# Fitting a nanobody to a bacterial nucleotidyl transferase domain protein

A histidine, set in a helix among hydrophobic side chains, is the landmark of this site. The target is a bacterial polymerase nucleotidyl transferase domain-containing protein, and the binder is a nanobody.

Target sequence: MGISSIEDIAAYLKNNKRFFYERFGVTRMGIFGSFVREDQTSSSDIDMVVEMEKNRKNIHSFLEMKRLLEKELARKIDMGFEHSLKPIVREKIKGKIFYV

Starting nanobody: QVQLVESGGGLVQPGGSLRLSCAASGFSLSSDDVEQMGWFRQAPGQGLEAVAAIDGDGDNIYYADSVKGRFTISRDNSKNTLYLQMNSLRAEDTAVYYCAALADLDGDGVLPRIYWGQGTLVTVSS

Co-folded model of the target and the binder:
């Protein structure tokens, strides 16, 4: 799949929202970084934050989702849990997150 | 500097037991920066499979269906070590077992990373 813009990423995630909820317990997905700034290149990683239901949140679900996204989007995914971000990181990306 | 080192693998007969250890160095397992730890395995010719996970508090523990009731994940913060007790071992448990940590331990990263050990081989065979 050719991913070149934030719109490409958002379309994929939006079309698969139900799948991510049913499979991983994902309740919210946000994109930030170069794709939101619109200075991404063909080699840029996709930076994401996610929320998962408490009873579904674990290192196994995290890794499986990351690997699935990397396969489907053909790009490295830098992913983290939104509510676990350190305060300094949260302030750096505040207001710069595109939520799907 | 951040390192996870597995040990305790080996050859065991079906129905036997092994205890795997994962010694952490360069960070504390009890740090608030460690979100989750877990065990994964990779059998010959197979993809990476989830085995067990434990969160930073030790309150939430997860097991793959294939190991529930036979394997127990635990940790000892005083020894900075994660464990996997494997009982009632079967041939299909043969794999390289990897310890992993989901943590924000680098000063230059924005998001947490997964840190991996080198793996320890478990062979279940007569």
């Amino acid at each position: 799949m050719g991913i070149s813009s934030i719109e490409d990423i958002a379309a994929y995630l939006k079309n698969n929202k139900r799948f991510f909820y049913e499979r991983f317990g994902v309740t919210r997905m946000g994109i930030f970084g170069s794709f939101v700034r619109e200075d991404q290149t063909s080699s840029s990683d996709i930076d994401m934050v996610v929320e998962m239901e408490k009873n579904r949140k674990n290192i196994h679900s995290f890794l499986e989702m990351k690997r699935l996204l990397e396969k489907e989007l053909a790009r490295k995914i830098d992913m983290g849990f939104e509510h676990s971000l350190k305060p300094i990181v949260r302030e750096k990306i505040k207001g710069k997150i595109f939520y799907v | 500097q951040v390192q996870l080192v597995e040990s305790g693998g080996g050859l065991v007969q079906p129905g036997g037991s092994l205890r795997l250890s994962c010694a952490a160095s360069g960070f504390s397992l009890s740090s608030d920066d460690v979100e989750q730890m877990g065990w994964f395995r990779q059998a010959p010719g197979q993809g990476l499979e989830a085995v067990a996970a434990i969160d930073g508090d030790g309150d939430n523990i997860y097991y793959a269906d294939s190991v529930k009731g036979r394997f127990t994940i635990s940790r000892d913060n005083s020894k900075n070590t994660l464990y996997l007790q494997m009982n009632s071992l079967r041939a299909e448990d043969t794999a390289v077992y990897y310890c992993a940590a989901l943590a924000d331990l680098d000063g230059d990263g924005v998001l947490p990373r997964i840190y991996w050990g080198q793996g320890t081989l478990v062979t279940v065979s007569s």

Every structure and binding verdict here comes from computation, with no experimental measurement behind it. Residues are numbered sequentially along each chain, without an antibody scheme.

## 1. Asp104Gly + Leu111Ser

In the starting nanobody's CDR3, Asp104 rests against target Lys86, and Leu111 against target Phe32, Asp78 and Met79. With both shortened, the design is predicted to bind far worse. No reliable pose emerges. Lost packing and a looser loop are plausible causes, but the two replacements cannot be separated.

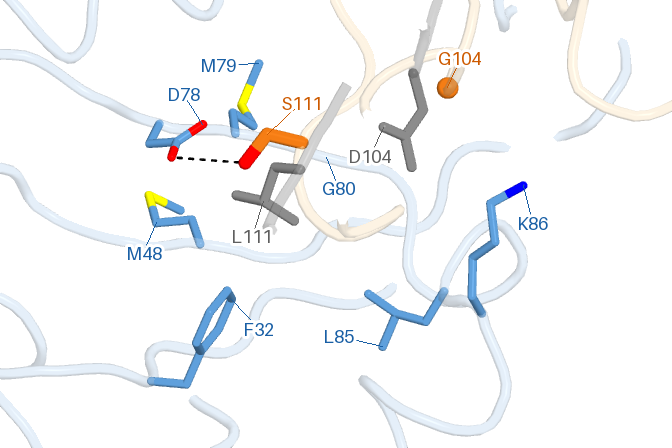
Asp104Gly + Leu111Ser near target Phe32, Met79 and Lys86, with old side chains gray, new ones orange and target residues blue. The close-ups each come from a single predicted structure, whose polar contacts are dashed; the text follows the consensus of the predictions, so the two can differ.

## 2. Leu111Phe

An aromatic ring replaces the leucine that meets target Phe32, Asp78 and Met79. A weaker binder is expected, so the start remains the working design. The pose is too uncertain to read, though the ring may fit poorly in the loop as it stands.

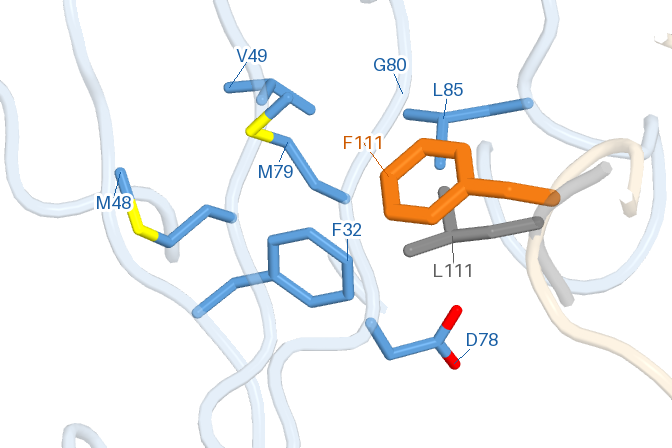
Leu111Phe beside target Phe32, Asp78 and Met79.

## 3. Asp104Tyr

The aspartate beside target Lys86 becomes tyrosine. This is predicted to bind better and becomes the working design. Tyr104 lies against target Leu85, while binder Val110 picks up target Val89. The ring probably uses this hydrophobic surface better than a short, charged side chain can.

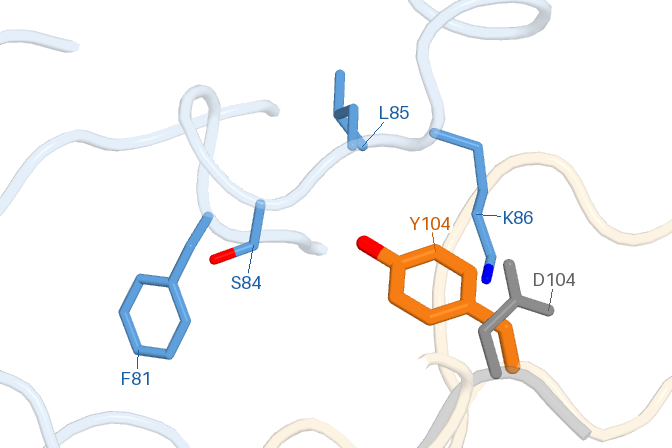
Asp104Tyr with target Phe81, Ser84, Leu85 and Lys86.

## 4. Gln36Asp

Gln36 in CDR1 touches target Asn58 and Ile59 and hydrogen-bonds to the latter's backbone. Aspartate is expected to make a stronger binder, and it is carried forward.

Asp36 keeps the same contacts, but its surroundings shift. Binder Ala53 moves from target His60 to Asn58, binder Asn60 reaches target Lys54, and binder Pro112 meets target Phe62, while binder Val110 leaves target Phe32. Making the same hydrogen bond with a shorter side chain may let the surfaces settle together more comfortably.

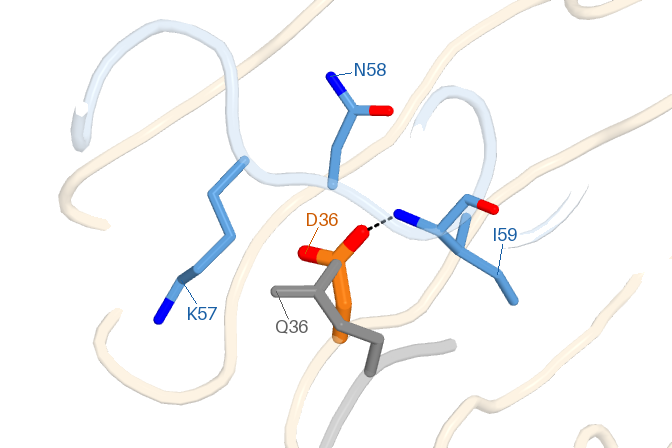
Gln36Asp beside target Lys57, Asn58 and Ile59.

## 5. Val110Ile

Binder Val110, in contact with target Val89, grows by one carbon. Predicted binding is about the same, and valine stays. Isoleucine still touches Val89, and binder Asn60 loses target Lys54. The extra carbon apparently finds nothing useful to cover.

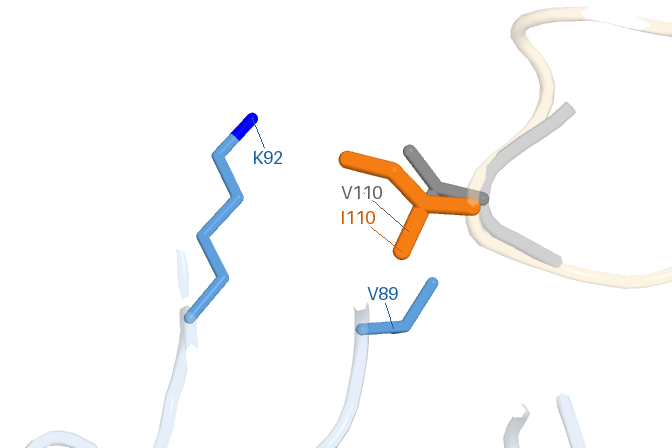
Val110Ile near target Val89 and Lys92.

## 6. Ala53Ile

Ala53 in CDR2 sits against target Asn58. With isoleucine here, the nanobody is predicted to bind far worse. The larger side chain reaches target Ile59 and His60, but His60 loses its hydrogen bonds to the backbone of binder Trp39 and Ala52, along with its contact to binder Phe40. The branch probably pushes the histidine out of its seat on the framework, and contacts gained in CDR3 do not compensate.

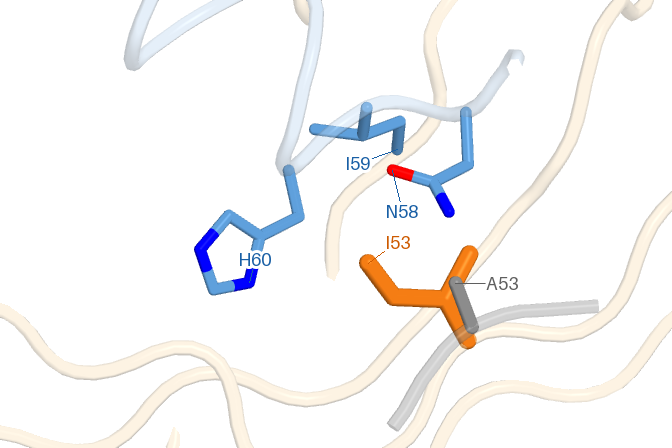
Ala53Ile with target Asn58, Ile59 and His60.

## 7. Ala100Leu

Ala100, at the base of CDR3, only grazes target Ile59. The leucine version is expected to be a much weaker binder. Leu100 does make fuller contact with Ile59, but binder Ile114 loses that same residue, and binder Ala53 and Pro112 lose target Asn58 and Phe62, respectively. Despite some gains elsewhere, the added bulk seems to displace existing packing.

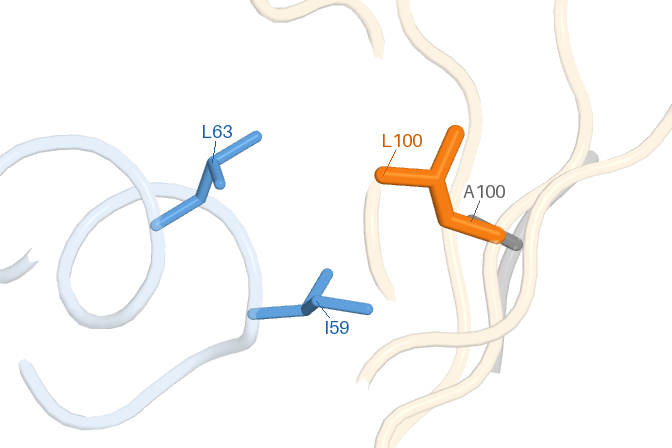
Ala100Leu near target Ile59 and Leu63.

## 8. Tyr104Trp

In the working design, Tyr104 now leans on target Ser84. Tryptophan leaves predicted binding essentially unchanged and is not kept. It touches target Ser84 and Lys86, and binder Leu102 gains target Phe81, while binder Ala53 and Pro112 again give up Asn58 and Phe62. The gains and losses may simply cancel.

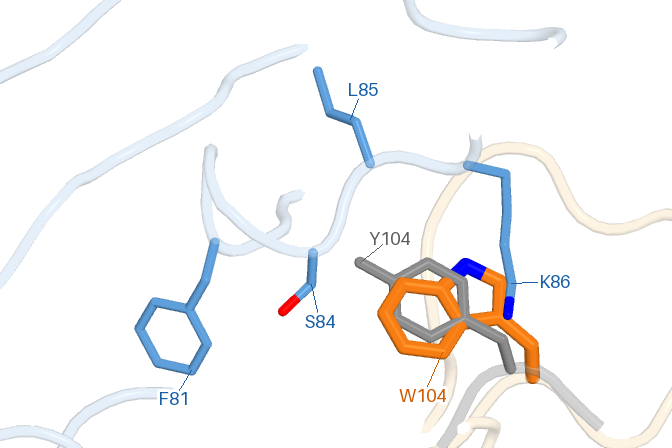
Tyr104Trp with target Phe81, Ser84, Leu85 and Lys86.

## 9. Leu102Phe

Leu102 in CDR3 nestles against target Ile59 and Phe62. Phenylalanine gives a design predicted to bind far worse. There is no dependable pose to inspect, but a rigid, wider ring may not fit where leucine does, even though both are hydrophobic.

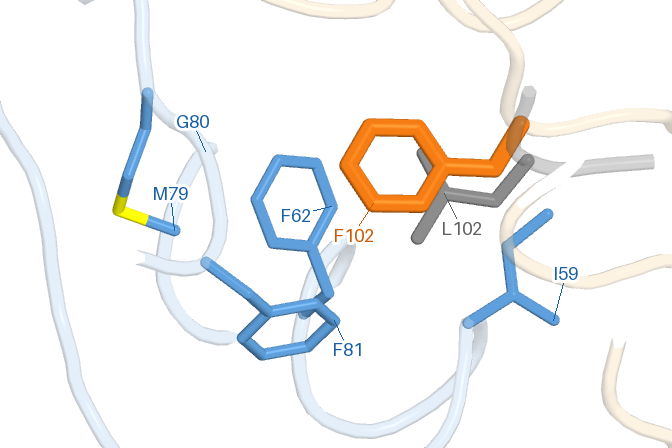
Leu102Phe among target Ile59, Phe62 and Phe81.

## 10. Asp59Tyr + Pro112Val

Binder Asp59 has no consistent target partner, whereas Pro112 lies against target Phe62 and Gly80. The pair is expected to yield a much weaker binder, and its placement is uncertain. Losing proline could remove a useful constraint on CDR3, although the new tyrosine in CDR2 may also be responsible.

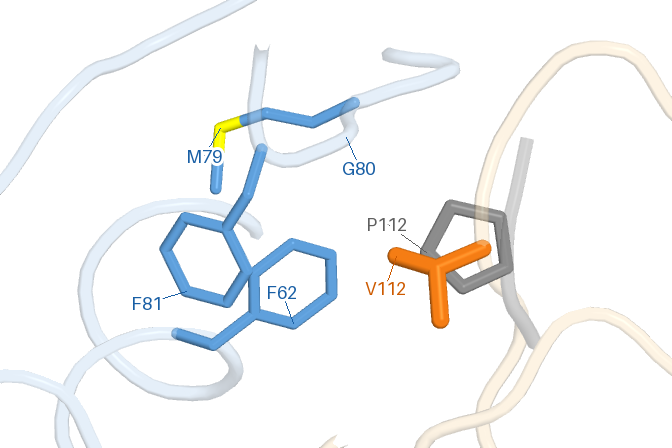
Pro112Val near target Phe62, Gly80 and Phe81.

## 11. Val110Ala + Leu111Phe

Binder Val110 touches target Val89, and its neighbour Leu111 covers target Phe32, Asp78 and Met79. The combination is predicted to bind better and takes over as the working design.

Phe111 keeps the leucine's partners and adds target Asp47, while Ala110 only brushes the target. Binder Leu102 gains target Phe81, and binder Tyr104 hydrogen-bonds to that residue's backbone. Since Leu111Phe alone is unfavourable in design 2, context evidently matters. The smaller neighbour may make room for the ring, but Asp36 and Tyr104 are also present now, so alanine cannot be singled out.

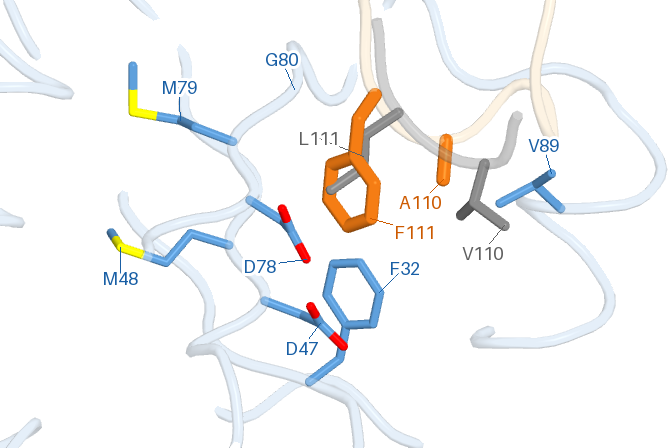
Val110Ala + Leu111Phe with target Phe32, Asp47, Asp78, Met79 and Val89.

## 12. Glu35Leu

Glu35 in CDR1 forms a salt bridge with target Lys57, hydrogen-bonds to target Ser84 and touches target Phe81. With leucine, the design is predicted to bind worse. Only the Phe81 contact survives, which suggests that the carboxylate's polar interactions are worth more here than added hydrophobicity.

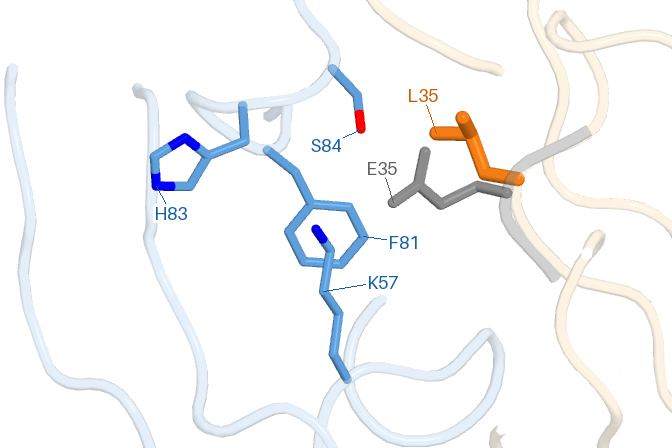
Glu35Leu beside target Lys57, Phe81 and Ser84.

## 13. Gly107Pro + Gly109Ser

Of these CDR3 glycines, Gly107 has no lasting target contact and Gly109 skims target Leu85, Lys86 and Val89. The design is expected to bind about equally well, so the glycines stay. Neither new residue engages the target. Elsewhere, binder Asn60 gains a hydrogen bond to the backbone of target Lys54, while binder Asp33 loses its salt bridge to target Lys86. These and other shifts appear to balance.

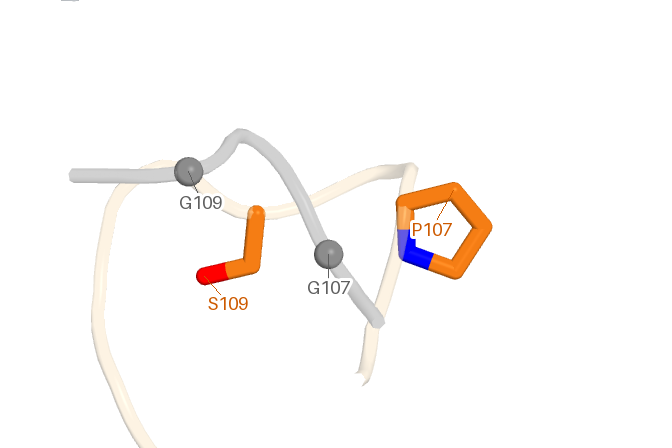
Gly107Pro + Gly109Ser, with the old binder laid onto the new pose and no target residue near enough to draw.

## 14. Leu29Ile

Leu29 in CDR1 makes no regular contact with the target. Its isomer brings no real change in predicted binding and is not adopted. Ile29 also stays off the target, which probably explains the indifference, although binder Ile114 loses target Phe62.

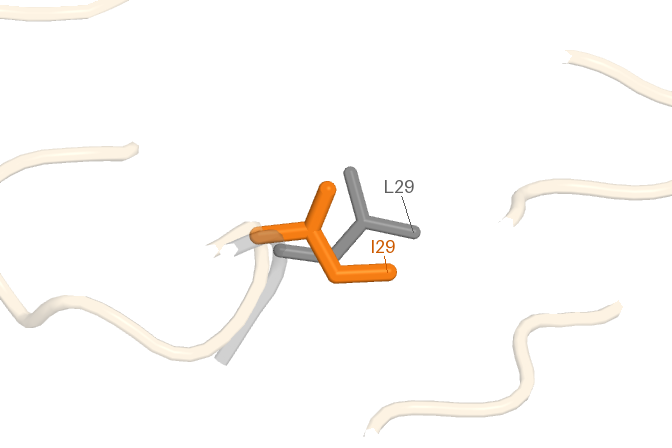
Leu29Ile, with no target residue close enough to show.

## 15. Asp33Tyr + Arg113Lys

Binder Asp33 pairs with the charge of target Lys86, while binder Arg113 has no stable partner across the interface. This design is expected to be a weaker binder. Tyr33 still touches Lys86 but cannot form a salt bridge, and Lys113 remains unengaged. The lost charge pair is a plausible cause, though it is not isolated here, and design 13 loses the same bridge without a net penalty.

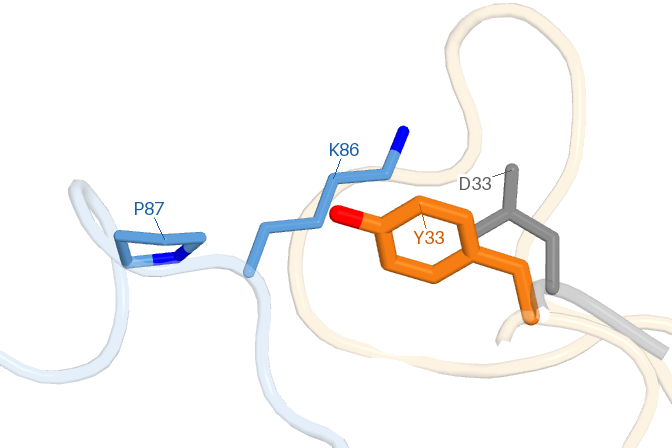
Asp33Tyr near target Lys86 and Pro87.

## 16. Asp36Met

Binder Asp36 contacts target Asn58 and Ile59 and holds the backbone of Ile59 by a hydrogen bond. The methionine design is predicted to bind far worse. Met36 extends to target Lys57 and Phe81 as well, but the hydrogen bond is gone, and CDR3 loses contacts with target Phe62 and Phe81. Both glutamine and aspartate offer an oxygen to that backbone, so methionine probably leaves it unsatisfied while crowding its neighbours.

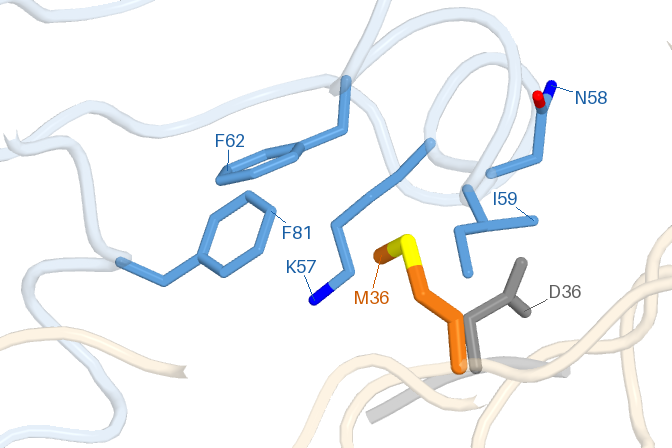
Asp36Met among target Lys57, Asn58, Ile59, Phe62 and Phe81.

## What this target wants

The best overall is design 11, carrying Gln36Asp + Asp104Tyr + Val110Ala + Leu111Phe. It is predicted to bind far better than the start, and its interface is modelled with confidence.

Final nanobody: QVQLVESGGGLVQPGGSLRLSCAASGFSLSSDDVEDMGWFRQAPGQGLEAVAAIDGDGDNIYYADSVKGRFTISRDNSKNTLYLQMNSLRAEDTAVYYCAALAYLDGDGAFPRIYWGQGTLVTVSS

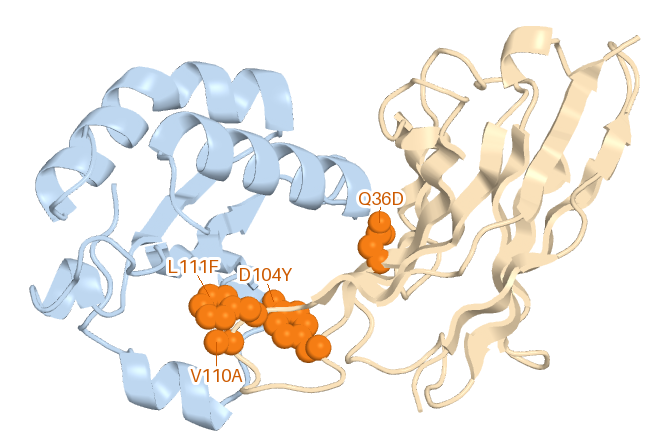
The final complex, with the target pale blue, the binder pale orange and side chains that differ from the start as orange spheres.

The predictions favour a binder that seats target His60 against the framework, hydrogen-bonded to the backbone of Trp39 and Ala52, while binder Phe40, Leu102, Pro112, Ile114 and Trp116 cover the hydrophobic face formed by target Ile59, Phe62 and Leu63. In CDR1 they favour acidic side chains: a short Asp36 for the backbone of target Ile59, Glu35 for target Lys57 and Ser84, and, less certainly, Asp33 for target Lys86.

Aromatic rings suit binder position 104, where tyrosine and tryptophan do about equally well, and position 111, though phenylalanine is favoured there only in the later background that includes Ala110. The predictions argue against adding bulk at binder Ala53, Ala100 or Leu102, and against trading the polar groups at 35 and 36 for hydrophobic ones, even when the new side chain touches more of the target.